The target was an HNH endonuclease from Archaea.

Target sequence: MSISLKQLEKAIKKSYCRESCHYKFLWDDKSLPDSAGHCRVVSLIVNDYFGGDILYSNVKGNPKWDHYWNRLDNGKEVDFTMDQFPKNVKFVKFKIISRKDVLSSKRTQKGYRILKKRLFKIL

Starting nanobody, numbered sequentially along the chain: QVQLQESGGGVVGPGGSLRLACAFSGRVSRFNLLAWFRQTPGEERDFVAAIRVDTGKISYGDFVEGRFTITRDNAKNTVNLQMNFLKPEDTADYYCAAFRFYGAIPEEEYWGQGTQVTVSS

Modelled complex:
Amino acid sequence: MSISLKQLEKAIKKSYCRESCHYKFLWDDKSLPDSAGHCRVVSLIVNDYFGGDILYSNVKGNPKWDHYWNRLDNGKEVDFTMDQFPKNVKFVKFKIISRKDVLSSKRTQKGYRILKKRLFKIL
Amino acid sequence: QVQLQESGGGVVGPGGSLRLACAFSGRVSRFNLLAWFRQTPGEERDFVAAIRVDTGKISYGDFVEGRFTITRDNAKNTVNLQMNFLKPEDTADYYCAAFRFYGAIPEEEYWGQGTQVTVSS
């Protein structure tokens, strides 16, 4: 199936839900965008459609709080969940991370299945 | 700085109750989220309950199913977790935590040492 990045982004935005969010308290905070708590799951979905690398980093000064995004084969970086962060956020140097490592979390596996199912109904 | 100390863990039979308490040394007002997490060996920490400091809004993990209640006592600088109808699946180390979020990023986070809850069948 051929889909553009813009089409995928629009479909993902319609697919967010509480059950796909990594921590429910992020979803329950309505001052945050729906993308909050979804970076792991969204990185997997972008990888499903466009391949490339999944990139991983931490917020500078807080190594327990991760961020995941994508780099396509042409070198373009794609980050549909960056709007969850303030403009001045700083990250440490990124690493490439495998799908297996992202999916090692049961919480991520559940969120991925849920968002993917909802996305399929929209696309 | 800020220190968190959990208490109230122990051993209980299925269907029993426990009340966990988390005492803070320091100013709770600098944080915007107070929370409980739990962890079993070999698993990642799992979200149990949270209360927003600024709004009082409460969130629970899906597995709580109405059995736990988080409350806050500002005068004593404590956050408490009343746990009812306990199941063997609730056996874990329970941790309290305090966060100051900016957007979805915890600019500050503090964790307690944990208190063990064991629900024996």

All structures and effects on binding described here were inferred by computation, and none was observed experimentally.

The first step made two mutations in CDR2, K to H at position 57 and S to L at position 59. K57 had rested against target D28, while S59 had hydrogen-bonded to D28 and packed against target F25. Predicted affinity fell sharply, and the starting design remained the baseline. The variant could not be placed reliably on the target. Leucine cannot make the serine's hydrogen bond, but either mutation could have been responsible.

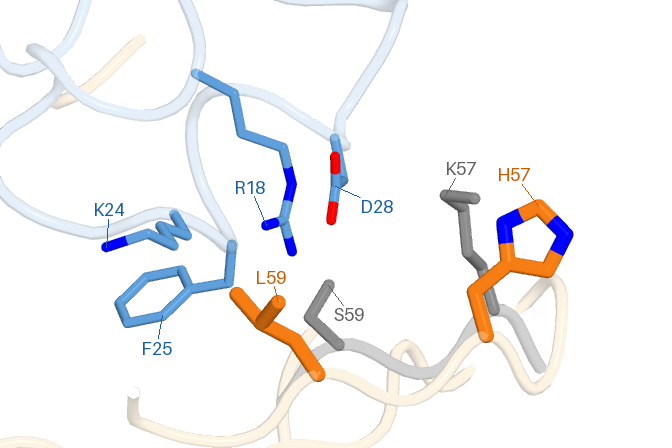
S to L at position 59 and K to H at position 57 near target F25 and D28, with old side chains gray, new ones orange and target residues blue. The close-ups each come from a single predicted structure, whose polar contacts are dashed; the description keeps to bonds found in a majority of the models.

Next came L to V at position 33 in CDR1, with Y to D at position 102 in CDR3. L33 had packed against target F25, and Y102 against target P86. The variant was a poorer predicted binder and was set aside. V33 made no consistent contact and D102 only grazed P86. Two nonpolar contacts had thus been weakened, and a new one between binder A50 and F25 apparently did not compensate.

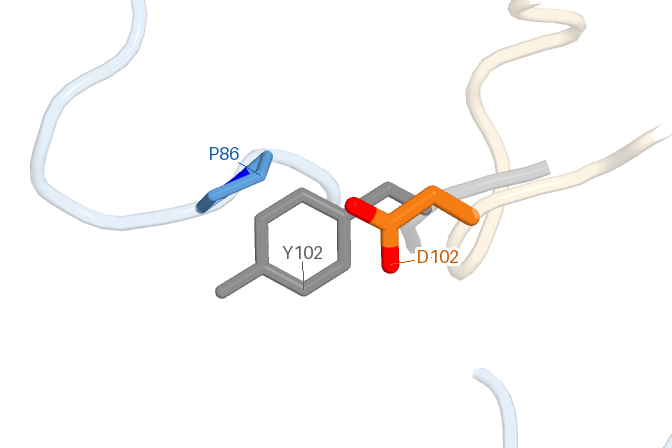
Y to D at position 102, with target P86.

The third step was G to E at position 103, where the CDR3 glycine had lightly brushed target L32 and Q84. Predicted binding was reduced, so the glycine stayed. The glutamate only skimmed target L32, F85 and P86, although neighboring binder A104 gained contact with L32. A charge beside these nonpolar residues probably paid a desolvation cost with no partner to repay it.

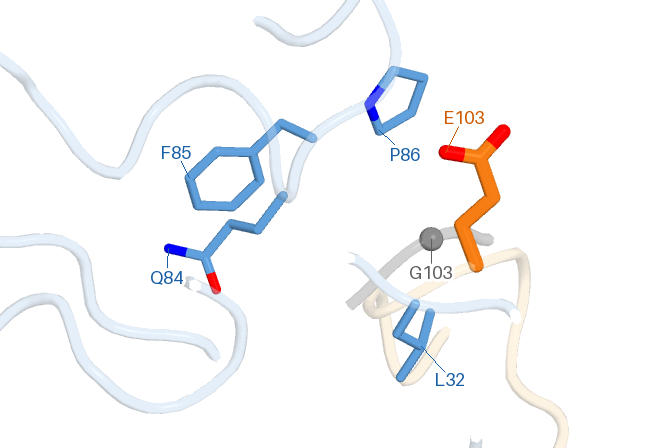
G to E at position 103, with target L32, Q84, F85 and P86.

F to Y at position 99 altered a CDR3 residue that had no persistent contact with the target. Predicted binding was essentially unchanged, and the baseline stood. The tyrosine made no lasting contact either, so its hydroxyl seemed to add nothing.

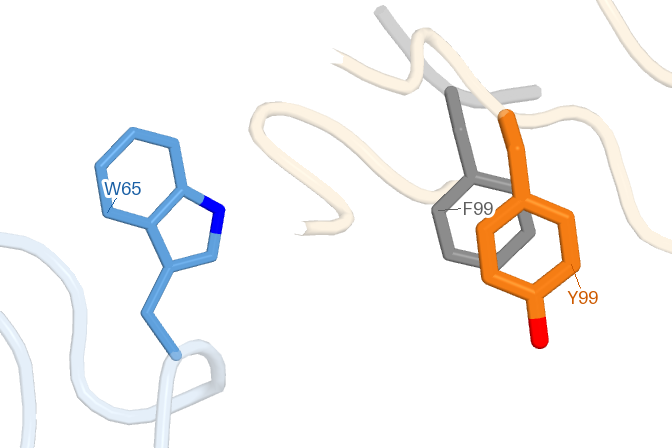
F to Y at position 99, with target W65.

Position 57, whose lysine lay against target D28, was then mutated from K to R. Predicted affinity stayed about level, and the lysine was retained. Arginine formed a salt bridge with target D29. Binder R52 already paired with that aspartate, which may explain why a second positive partner brought no benefit.

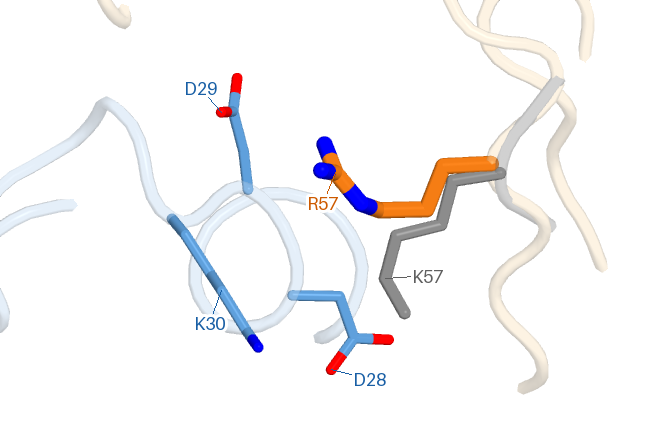
K to R at position 57, with target D28, D29 and K30.

The sixth step, S to V at position 59, replaced the serine that touched target F25 and hydrogen-bonded to D28. This was predicted to impair binding severely and was not kept. No trustworthy complex emerged. A single mutation had been enough, which suggested that this site needed a small hydrogen-bond donor and could not accept a branched hydrocarbon beside the aspartate.

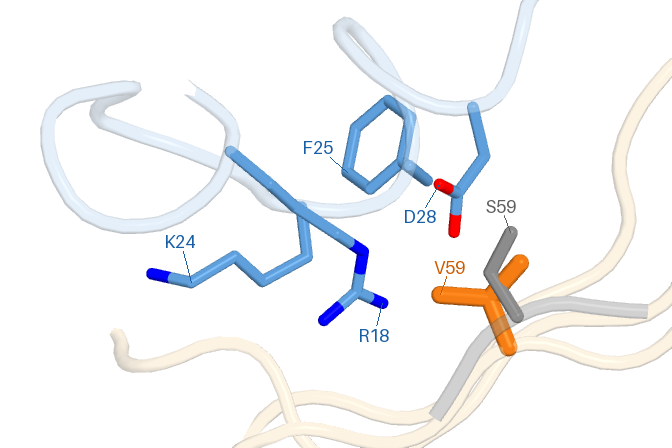
S to V at position 59, with target R18, K24, F25 and D28.

Also in CDR2, A to I at position 50 enlarged a residue that had only just reached target F25. Predicted affinity fell, and the alanine was kept. Isoleucine did pack against F25, so the contacts alone did not explain the loss. It may have crowded a ring already flanked by binder L33, F47 and F101.

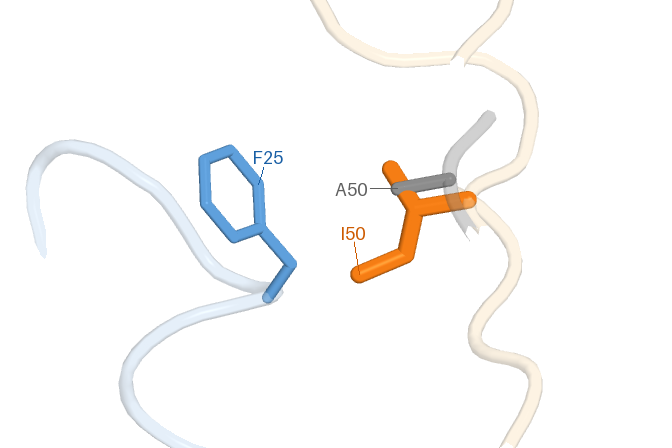
A to I at position 50, with target F25.

L to V at position 33 was then tested alone, shortening the side chain that lay against target F25. The result was a poorer predicted binder, leaving the baseline as it was. Valine lost steady contact with the target. Elsewhere, binder F101 picked up target L26, while binder E44 stopped packing against target R107. Leucine's extra carbon was probably needed to reach F25, and this mutation might have accounted for the loss in the second step.

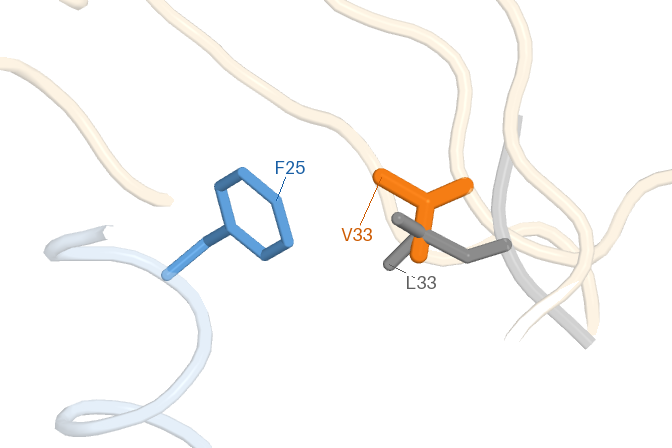
L to V at position 33, with target F25.

The ninth step combined two CDR3 mutations, F to V at position 101 and P to T at position 106. F101 had contacted target F25 and W65. P106 had also packed on W65, and its backbone had hydrogen-bonded to target N62. Predicted binding was greatly reduced, and both mutations were dropped. The binder had no dependable position on the target. Removing both rings from W65 was a plausible cause, though their separate effects were unknown.

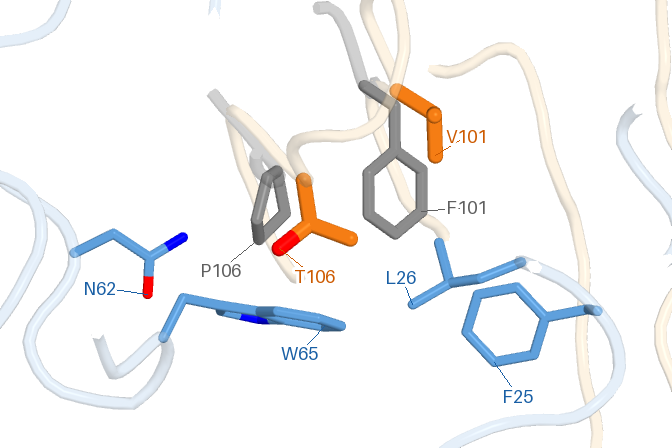
P to T at position 106 and F to V at position 101, with the variant laid onto the earlier design's pose beside target F25, L26, N62 and W65.

Another CDR3 pair followed, Y to F at position 102 and E to Y at position 109. The original residues had packed against target P86 and K64, respectively. Predicted binding was about the same, and neither mutation was adopted. F102 still met P86, suggesting that the ring was what that contact required. Y109 traded K64 for packing and a hydrogen bond with target N62, and the backbone of binder A104 gained a hydrogen bond to target W65. The gains and losses apparently balanced.

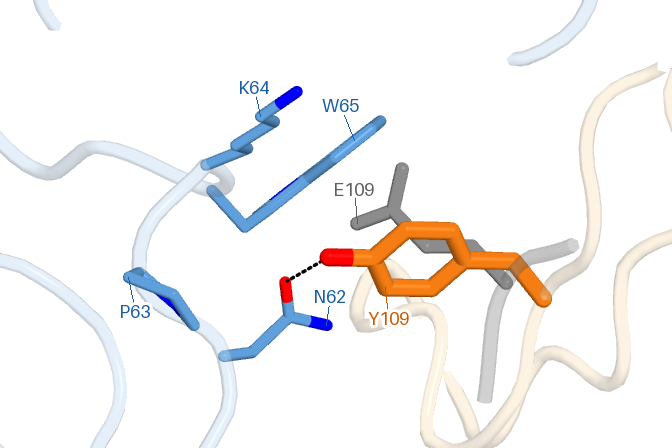
E to Y at position 109, with target N62, P63, K64 and W65.

The eleventh step paired L to V at position 33 with F to G at position 99. Of the two original residues, only L33 had steadily touched the target, at F25. Predicted affinity dropped steeply, and the baseline held. No reliable binding arrangement was found. Since the valine alone had cost less, the glycine probably added to the damage, perhaps by removing internal support for CDR3.

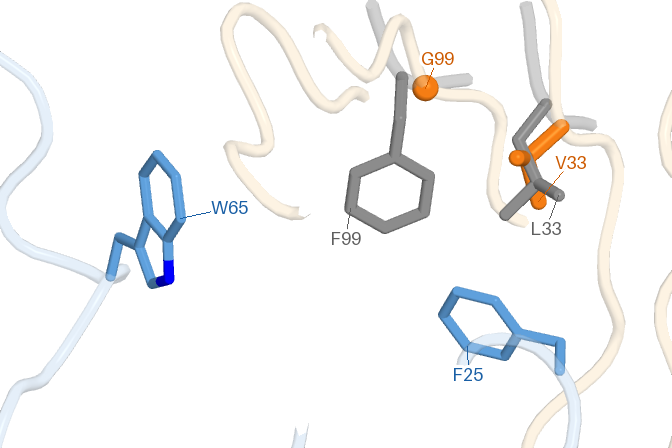
L to V at position 33 and F to G at position 99, with target F25 and W65.

R to Y at position 52 in CDR2 was then made together with F to L at position 99. R52 had formed a salt bridge with target D29, while F99 had no regular target partner. This variant was a better predicted binder and became the baseline, carrying both mutations forward. Y52 packed against D29 and hydrogen-bonded to the backbone of target F25. L99 remained out of steady contact, and the salt bridge between binder E43 and target K106 disappeared. The tyrosine's combination of packing and hydrogen bonding offered the more visible explanation, but neither mutation was tested alone.

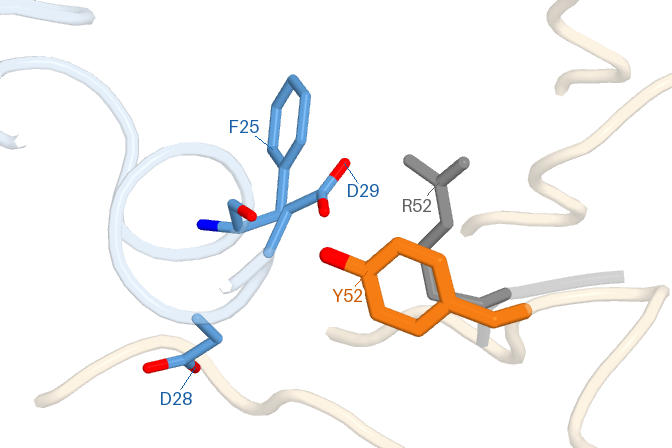
R to Y at position 52, with target F25, D28 and D29.

On this baseline came V to I at position 28 in CDR1 and P to G at position 106. Binder V28 had made no sustained contact, and P106 had packed against target W65. The pair was predicted to impair binding and was discarded. I28 likewise had no steady partner, while G106 made a backbone hydrogen bond to target N62 but lost the W65 packing. That loss and a more flexible loop were likely reasons, although the isoleucine could not be ruled out.

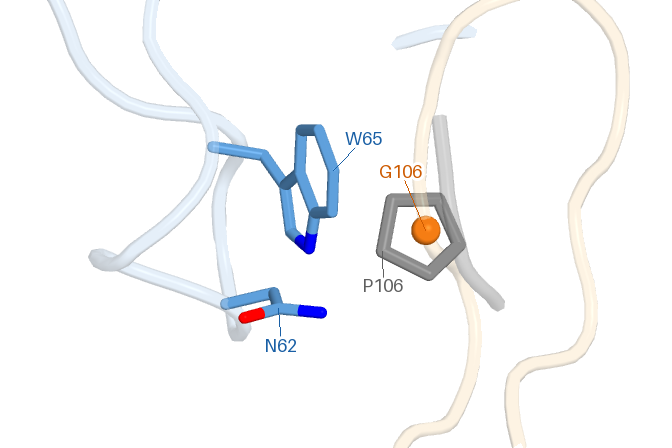
P to G at position 106, with target N62 and W65.

The fourteenth step was F to Y at position 101, whose ring had lain against target F25 and W65. Predicted affinity rose, and this variant became the baseline. Y101 kept the F25 contact and exchanged W65 for packing and a hydrogen bond with target D29. Binder Y52 also gained contact with target D28. The added hydroxyl probably helped by giving a polar partner to D29, which had lost its salt bridge to R52, while the ring still covered F25.

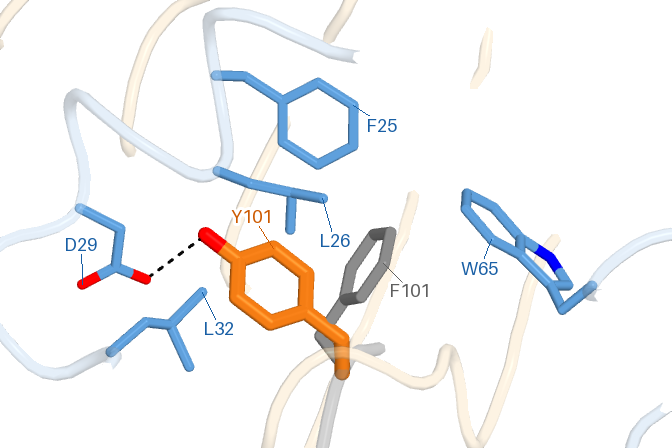
F to Y at position 101, with target F25, L26, D29, L32 and W65.

Y to H at position 52 was then combined with S to Y at position 59. Y52 had hydrogen-bonded to the target F25 backbone and packed against D28 and D29, while S59 had hydrogen-bonded to D28. The variant was a far poorer predicted binder and was not kept. It could not be positioned with any certainty. Histidine may have been too short to reach the F25 backbone, and tyrosine too bulky for the serine's place. All three variants that replaced S59 fared very badly, though only valine was tested alone.

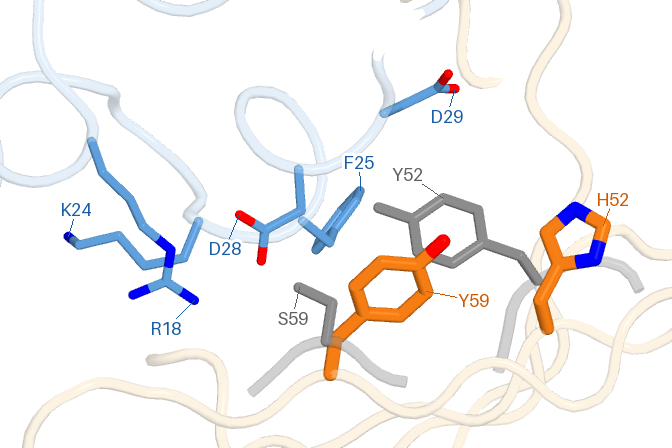
S to Y at position 59 and Y to H at position 52, with target R18, K24, F25, D28 and D29.

The best design was therefore the one from the fourteenth step, carrying R to Y at position 52, F to L at position 99 and F to Y at position 101. It was a much better predicted binder than the starting nanobody, and its interface was modelled with confidence.

Final sequence: QVQLQESGGGVVGPGGSLRLACAFSGRVSRFNLLAWFRQTPGEERDFVAAIYVDTGKISYGDFVEGRFTITRDNAKNTVNLQMNFLKPEDTADYYCAALRYYGAIPEEEYWGQGTQVTVSS

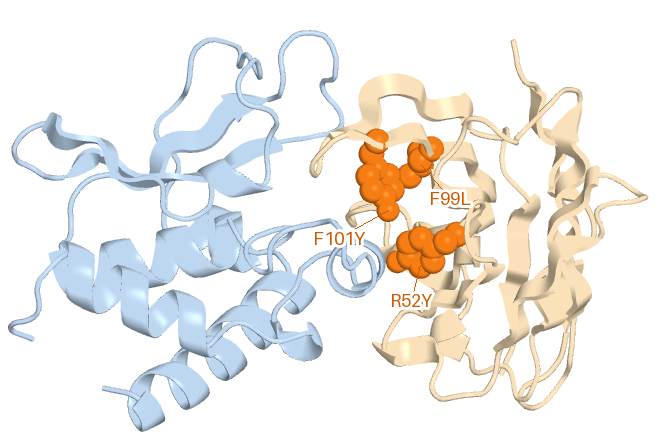
The whole final complex, with the target pale blue, the binder pale orange and the side chains that differ from the start as orange spheres.

Overall, the predictions favored a fitted nonpolar surround for target F25, supplied by binder L33, F37, F47 and Y101, with a small residue at position 50. Beside it, target D28 and D29 were best served by neutral hydroxyl-bearing residues: serine at binder position 59 and tyrosines at 52 and 101. In CDR3, the favored pattern was an aromatic ring at 102 against target P86, glycine at 103, proline at 106 against target W65, and a substantial side chain at 99.

Other contacts persisted without being tested by mutation. Binder A104 met target Q84, and binder I105 packed against target V59, F85 and V89. In the framework, acidic E44 and D46 paired with target R107, and D62 with target R18 and K24. The predictions argued against replacing binder S59, shortening L33, enlarging A50 or placing an acidic residue at 103. Less conclusively, because they came from paired mutations, they also disfavored removing the rings at 101 and 106 or reducing position 99 to glycine.